User: The target is a transcriptional regulator from Pasteurellaceae.

Target sequence: MALNHAKGREEPPLPSNPKFRNLRFQTSPQELIAQVLKQEPSKWLSVKEITYQAMKLDGQEIEEVIPYKQSQTIACTLNYLKYKSLVEKCLIDNSQHWRLRTLEQG

Starting minibinder: SEESESKAEKEAIIARAFKLLLEAMSEADELEEENEDEVEELEEEIKKVFTTLYTAVDQGASLSTLKSIESKLKEILIKIKAVKQ

Folding the sequences together gives this model.
């Protein structure tokens, strides 16, 4: 029986694996970024805003200040995606902003 | 053209470098507290190479500089995996 796919009480879901307590995100950062940016595809979002929304989607509690490790992971993932031609960036008010790349056919 | 090939090569290295950096952060996060001194050193190396890569990309670094950063990231990953064993 596949974990977390079963219905009913035949087998209880596995508890959270303790080794994942140090993970910055439970879900793939790429998938979280895609979800955040797809909500308003024409809107430019800062790393801070994307990190906040990604953590919210990931079910994390959000403090007053975005944690360094989560922000670092989002920034690195955005840059990776940029050089894979999936997102684009623009400097707005001295802060890098991001959105999904608009696909064009030449 | 040589300009298009150089740009494409740089972009491929940059993509690989950020992917290696993400992998290093993930692997380091799994290290046990019993390796406290080694973990602290590795996390400091990760912070330094993150800053180096980010700055290099922003400033339009040379191909050789980008290759050096990629090699450093591979070395960091080897160190992290050695600690996990």
């Amino acid at each position: 029986m596949a974990l977390n796919h079963a219905k009913g009480r035949e087998e209880p879901p596995l508890p959270s694996n303790p080794k994942f307590r140090n993970l910055r995100f439970q879900t793939s950062p790429q998938e979280l970024i895609a979800q955040v940016l797809k909500q308003e595809p024409s809107k430019w979002l800062s790393v801070k805003e994307i990190t906040y929304q990604a953590m919210k989607l990931d079910g994390q509690e959000i403090e007053e200040v975005i944690p360094y490790k989560q922000s670092q992971t989002i920034a690195c993932t955005l840059n990776y995606l940029k050089y894979k031609s999936l997102v684009e960036k623009c400097l707005i008010d001295n802060s890098q902003h991001w959105r999904l790349r608009t696909l064009e056919q030449g | 053209s040589e300009e298009s090939e150089s740009k494409a090569e740089k972009e491929a290295i940059i993509a690989r470098a950020f992917k290696l950096l993400l992998e290093a952060m993930s692997e380091a996060d799994e290290l046990e507290e019993e390796n406290e001194d080694e973990v602290e050193e590795l996390e400091e190396e990760i912070k330094k190479v993150f800053t180096t890569l980010y700055t290099a990309v922003d400033q339009g670094a040379s191909l050789s500089t980008l290759k050096s950063i990629e090699s450093k990231l591979k070395e960091i990953l080897i160190k992290i995996k050695a600690v996990k064993q």

All structures and binding outcomes here are computed rather than measured. What happens when the binder takes Leu21Lys and Leu22Phe?

Model: This mutant is far less likely to bind, by the model. Both leucines originally rest against target Cys76, with Leu22 also meeting Thr73 and Thr77. The mutant cannot be placed reliably, so a penalty for burying lysine's charge is only an inference.

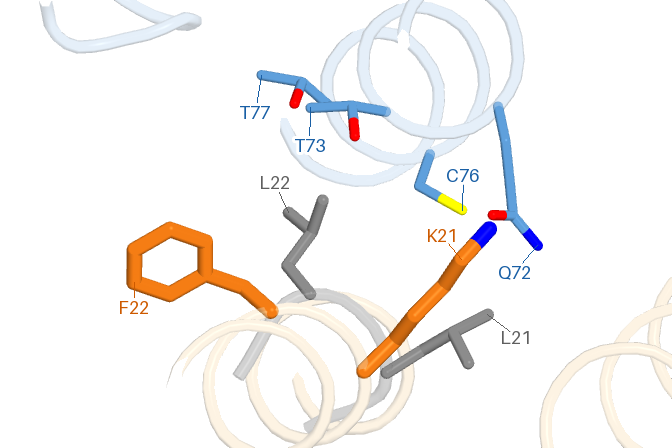
Leu21Lys and Leu22Phe are overlaid on the earlier pose, with old side chains gray, new ones orange, and target Gln72, Thr73, Cys76 and Thr77 blue. Each close-up shows one of several predicted models, with close polar atoms joined by dashes; a bond that most other predictions lack is treated as absent in the text.

User: What about Leu22Phe with Asp29Ser?

Model: The calculation strongly disfavors it. The binder shifts, and Phe22 leaves target Thr73 while reaching Phe20 and Tyr80. Neutral serine cannot keep the aspartate's salt bridges to target Arg24 and Lys69, so added bulk, lost charge or both could be responsible.

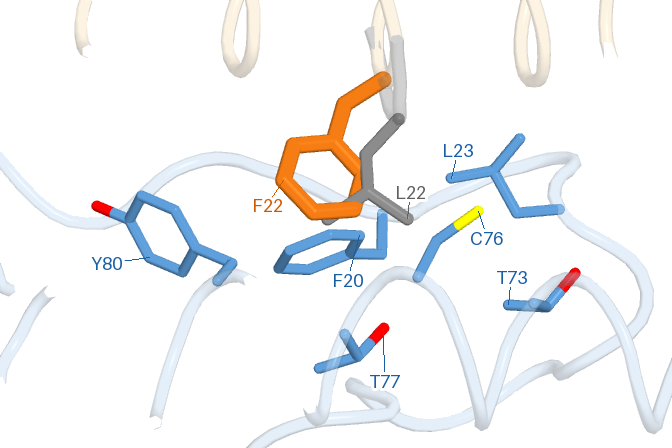
Leu22Phe is shown with target Phe20, Thr73, Cys76, Thr77 and Tyr80.

User: And Ala15Tyr with Phe18Met?

Model: The pair is predicted to be very harmful. Binder Ala15 only grazes target Tyr80, Tyr83 and Lys84, while Phe18 lies against Cys76, Asn79 and Tyr80. No dependable complex emerges, though crowding at 15 and a missing ring at 18 are plausible causes.

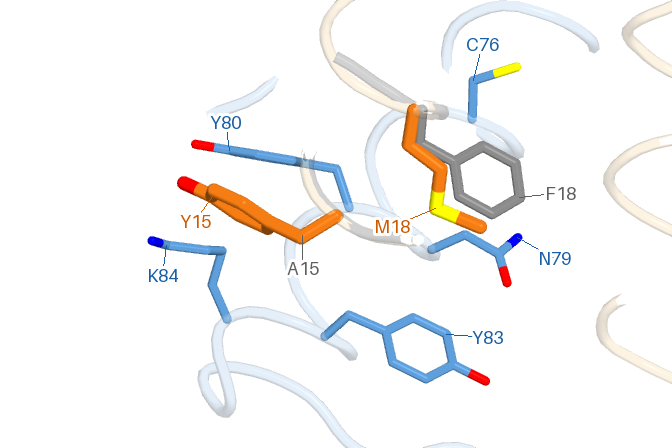
Ala15Tyr and Phe18Met are overlaid on the earlier pose beside target Cys76, Asn79, Tyr80, Tyr83 and Lys84.

User: How do Leu22Gln and Glu43Phe fare?

Model: A much weaker binder is expected. Glutamine puts a polar group where leucine covers target Cys76, and phenylalanine cannot form the glutamate's salt bridge to target Lys69. The new contacts are too uncertain to read.

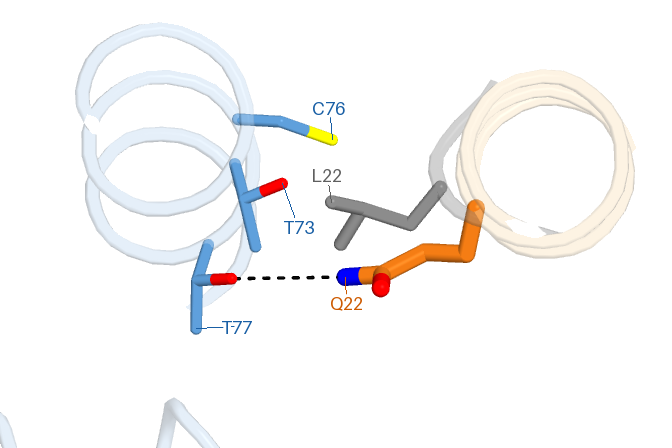
Leu22Gln appears beside target Thr73, Cys76 and Thr77.

User: What do Ile14Tyr and Leu22Val do?

Model: They are predicted to be harmless but bring no gain, so the start remains the working design. Tyr14 meets target Tyr83 as isoleucine does, and Val22 keeps target Cys76 and Thr77 but loses Thr73. Elsewhere, the binder gains packing with target Tyr83 and Lys84 while its second helix releases Tyr68 and Lys69. A branched, nonpolar residue may suffice at 22.

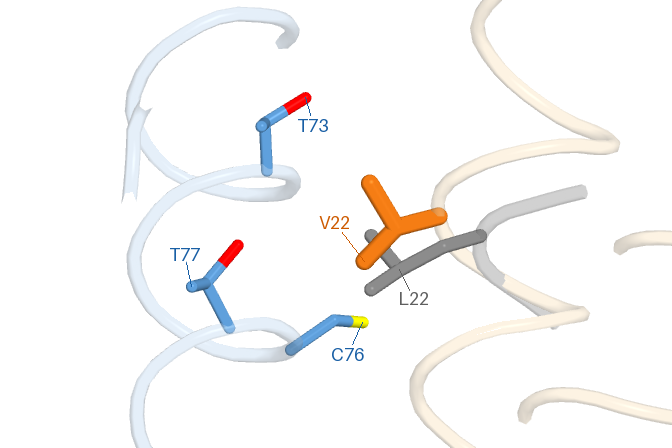
Leu22Val is drawn with target Thr73, Cys76 and Thr77.

User: What about Leu22Pro and Asp29Lys?

Model: By the model, binding becomes far less likely. There is no trustworthy pose, but proline probably distorts the first helix where it meets target Cys76. Lysine may also repel target Arg24 and Lys69, the aspartate's former partners.

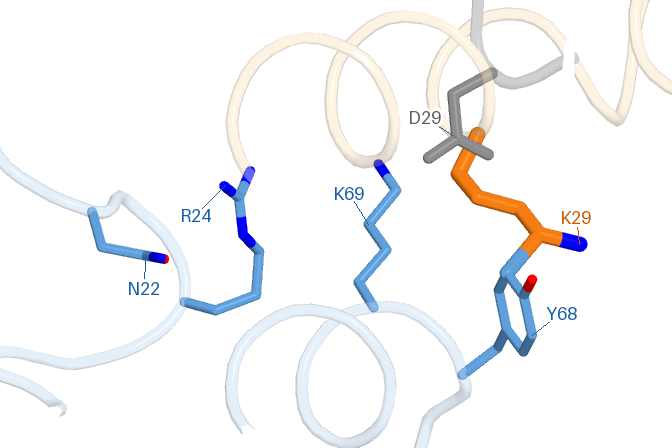
Asp29Lys is shown near target Asn22, Arg24, Tyr68 and Lys69.

User: And Leu22Asn with Met25Gln?

Model: This mutant is heavily disfavored by the calculation. Asn22 hydrogen-bonds to target Thr77, and Gln25 to target Arg24 and Gln72, but neither covers Cys76 as leucine and methionine do. The new bonds apparently cannot repay the lost nonpolar packing.

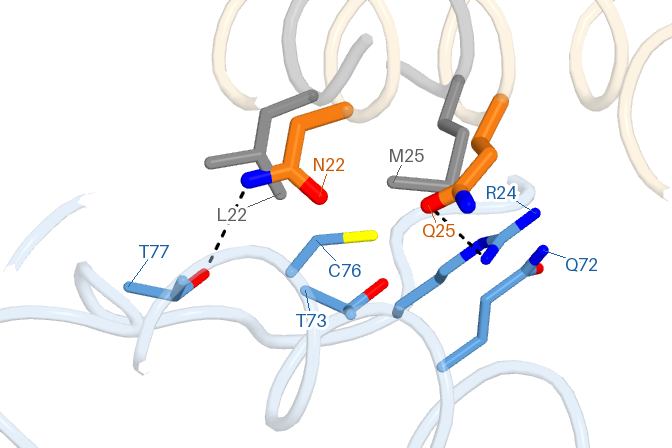
Leu22Asn and Met25Gln appear with target Arg24, Gln72, Thr73, Cys76 and Thr77.

User: What comes of Met25Ala and Phe50Tyr?

Model: They are predicted to be harmful. Methionine spans target Arg24, Gln72 and Cys76, whereas alanine merely brushes Arg24. Tyr50 retains phenylalanine's contacts with target Gln72 and Cys76. Lost packing is a plausible cause, but the added hydroxyl could also contribute.

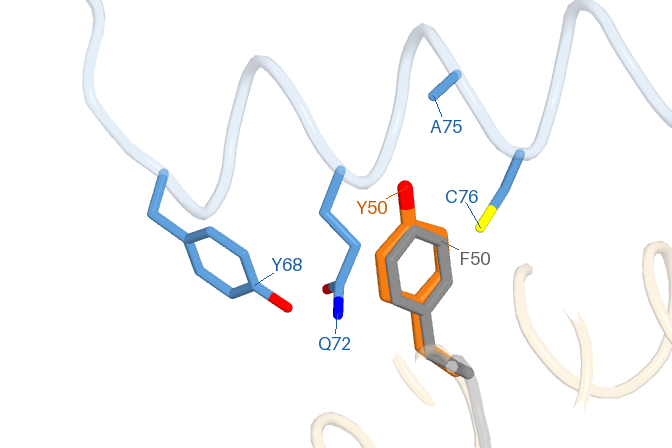
Phe50Tyr is drawn beside target Tyr68, Gln72, Ala75 and Cys76.

User: How about Lys19Ser with Met25Tyr?

Model: This is expected to be a far weaker binder. Ser19 still touches target Tyr80, and Tyr25 keeps methionine's partners while adding a hydrogen bond to target Gln72. The contacts do not explain the drop.

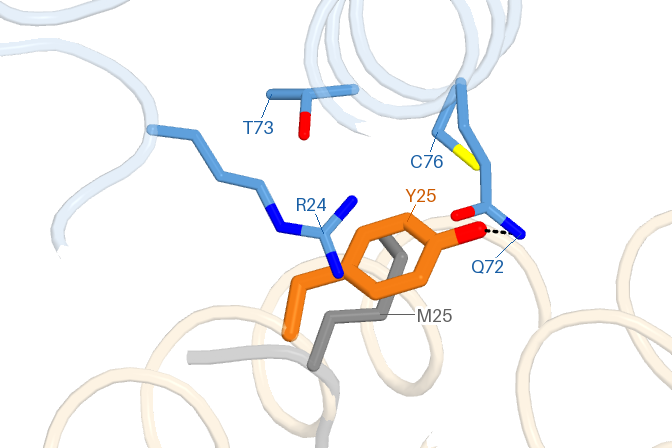
Met25Tyr is shown with target Arg24, Gln72, Thr73 and Cys76.

User: What happens with Phe18Met and Phe50His?

Model: The calculation sharply disfavors them. The original phenylalanines reach target Cys76 from different helices. No reliable pose results, but a flexible chain and a smaller, polar ring may cover that patch poorly.

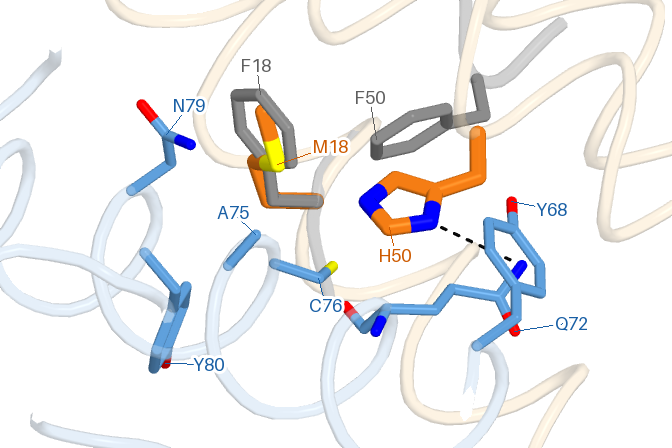
Phe18Met and Phe50His appear among target Gln72, Ala75, Cys76, Asn79 and Tyr80.

User: And Ala15Met with Phe18Ser?

Model: The model makes this mutant much less likely to bind. Met15 settles against target Tyr80 and Tyr83, but Ser18 keeps only Tyr80, giving up Cys76 and Asn79. Binder Leu22 and Val57 also lose target Thr77 and Tyr83, respectively. Extra bulk nearby seemingly cannot replace the ring.

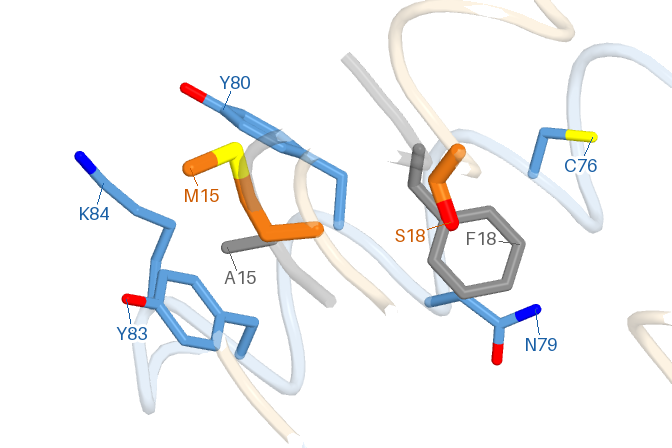
Ala15Met and Phe18Ser are drawn with target Cys76, Asn79, Tyr80, Tyr83 and Lys84.

User: What do Leu22Tyr and Met25Trp do?

Model: Together they are predicted to be severely harmful. The binder moves, with Tyr22 leaving target Cys76 and Thr77 for Phe20, Arg21 and Asn22, and Trp25 losing target Arg24. These rings may be too bulky for the original fit.

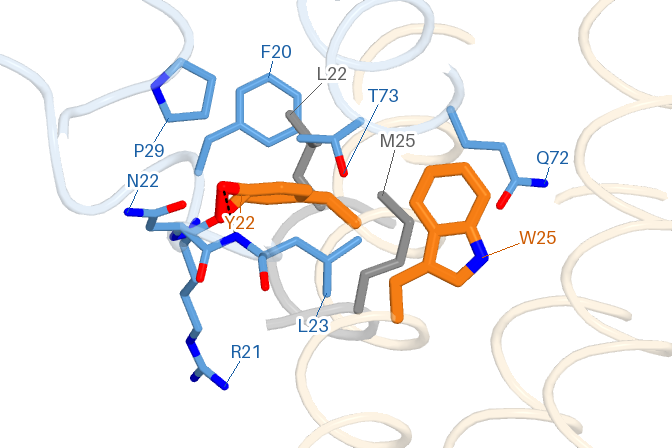
Leu22Tyr and Met25Trp are shown near target Phe20, Arg21, Asn22, Gln72 and Thr73.

User: How do Phe18Val and Ile46Ala fare?

Model: Much weaker binding is expected. Valine probably lacks the ring's reach across target Cys76, Asn79 and Tyr80. Binder Ile46 scarcely contacts target Gln72 but might support the binder's fold. Without a credible pose, both explanations remain tentative.

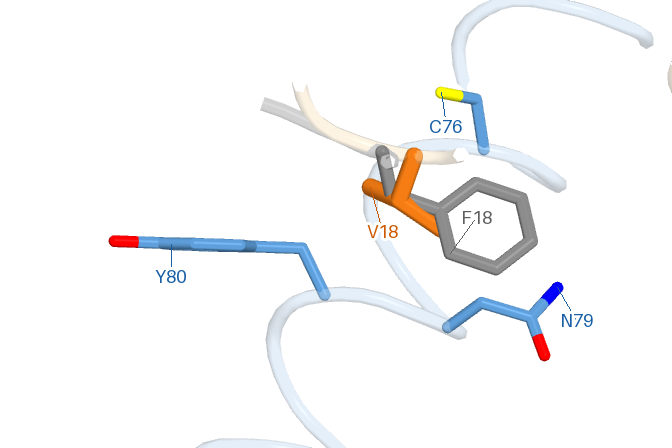
Phe18Val appears beside target Cys76, Asn79 and Tyr80.

User: What about Leu22Ala and Phe50Ile?

Model: The calculation disfavors this pair. In a shifted complex, Ala22 trades target Thr73, Cys76 and Thr77 for Phe20, while Ile50 keeps target Gln72 but loses Cys76. Binder Tyr54 now touches that cysteine and hydrogen-bonds to its backbone, apparently without making up the difference.

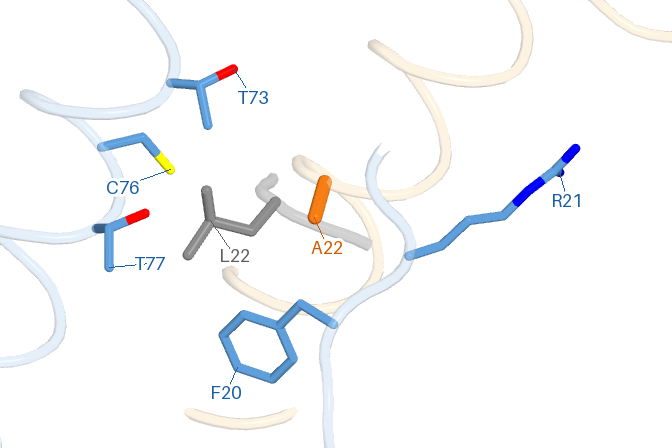
Leu22Ala is drawn with target Phe20, Arg21, Thr73, Cys76 and Thr77.

User: And Ser26Tyr with Glu45Met?

Model: This mutant is more likely to bind, by the model, and becomes the working design. Ser26 has no lasting target contact, whereas Tyr26 lies against target Arg24 and Thr73. Position 45 has no stable partner either way, and binder Phe50 loses target Gln72. Tyrosine plausibly widens the interface, but methionine could act through the fold, so neither earns sole credit.

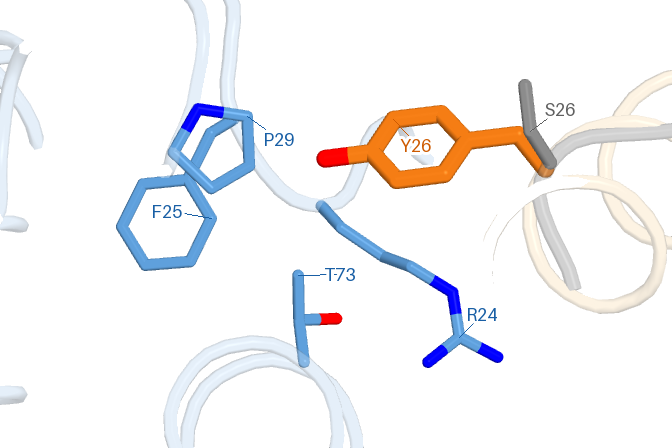
Ser26Tyr is shown beside target Arg24, Phe25, Pro29 and Thr73.

User: What do Ala15Asp and Asp29Trp do to that design?

Model: They are predicted to be harmful and are not kept. In the working design, Ala15 nestles against target Tyr80, Tyr83 and Lys84; aspartate instead hydrogen-bonds to Tyr80 and forms a salt bridge with Lys84. Trp29 replaces the salt bridges to target Arg24 and Lys69 with packing, although binder Glu27 and Glu30 now pair with Arg24. Binder Phe18 and Leu22 lose target Cys76, which may outweigh the new polar contacts.

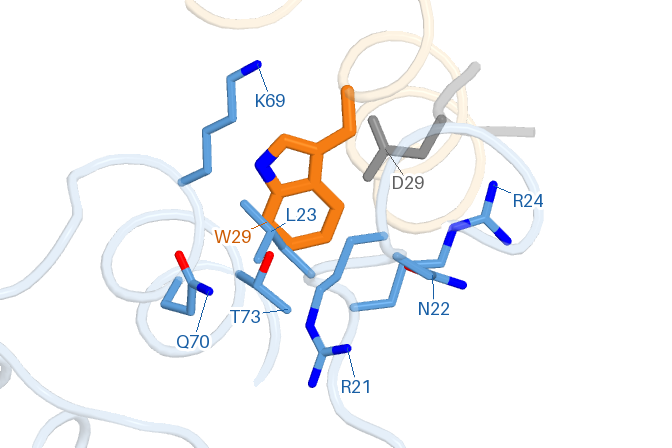
Asp29Trp appears with target Asn22, Arg24, Lys69, Gln70 and Thr73.

User: How about Phe18Tyr and Lys47Gln?

Model: The calculation favors them, and both join the working design. Tyr18 keeps target Cys76, Asn79 and Tyr80 and adds Tyr83. Where lysine simply leans on target Tyr68, Gln47 hydrogen-bonds to Tyr68 and Gln72. Binder Phe50 also picks up target Gln72 and Ala75. The gain may come from adding polar bonds while preserving aromatic packing, though neither mutation is assessed alone.

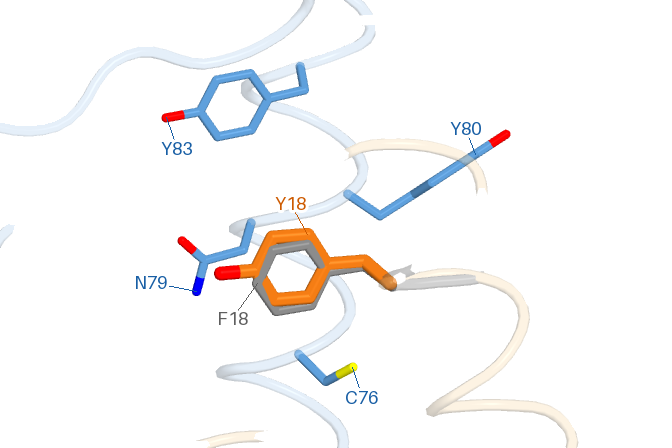
Phe18Tyr is drawn beside target Cys76, Asn79, Tyr80 and Tyr83.

User: Which design is best overall?

Model: The one carrying Phe18Tyr, Ser26Tyr, Glu45Met and Lys47Gln is expected to be a far stronger binder than the start, and its interface is predicted with confidence.

Final sequence: SEESESKAEKEAIIARAYKLLLEAMYEADELEEENEDEVEELEEMIQKVFTTLYTAVDQGASLSTLKSIESKLKEILIKIKAVKQ

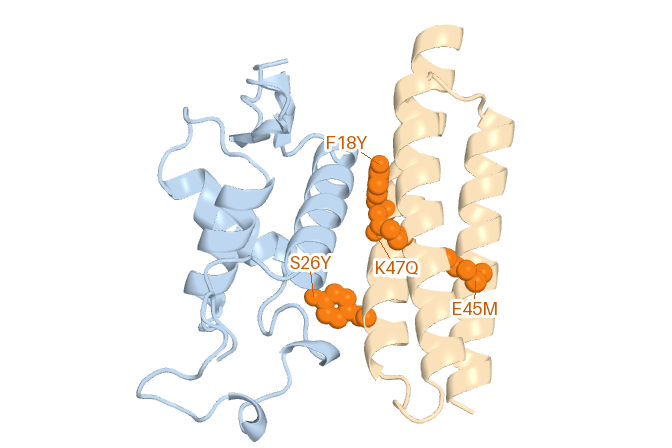
The final complex shows the target in pale blue and the binder in pale orange, with mutated side chains as orange spheres.

User: What does this target want from a binder?

Model: The predictions favor nonpolar cover over target Cys76, supplied by binder positions 18, 21, 22, 25 and 50. That means an aromatic ring at 18, leucine at 21, leucine or perhaps valine at 22, methionine at 25 and phenylalanine at 50.

Around that center, they favor a small residue at 15 and acidic residues at 29, facing target Arg24 and Lys69, and at 43, facing Lys69. The favored design also has tyrosine at 26 against target Arg24 and Thr73, and glutamine at 47 bonding to target Tyr68 and Gln72. Binder Glu11, Ile14 and Val57 flank target Tyr83.

Because the mutations come in pairs, each preference is an inference. The patterns to avoid are losing the ring at 18, putting aromatic, polar or tiny side chains at 22 or 25, placing proline at 22, removing the negative charge at 29, and exchanging coverage of target Cys76 for hydrogen bonds.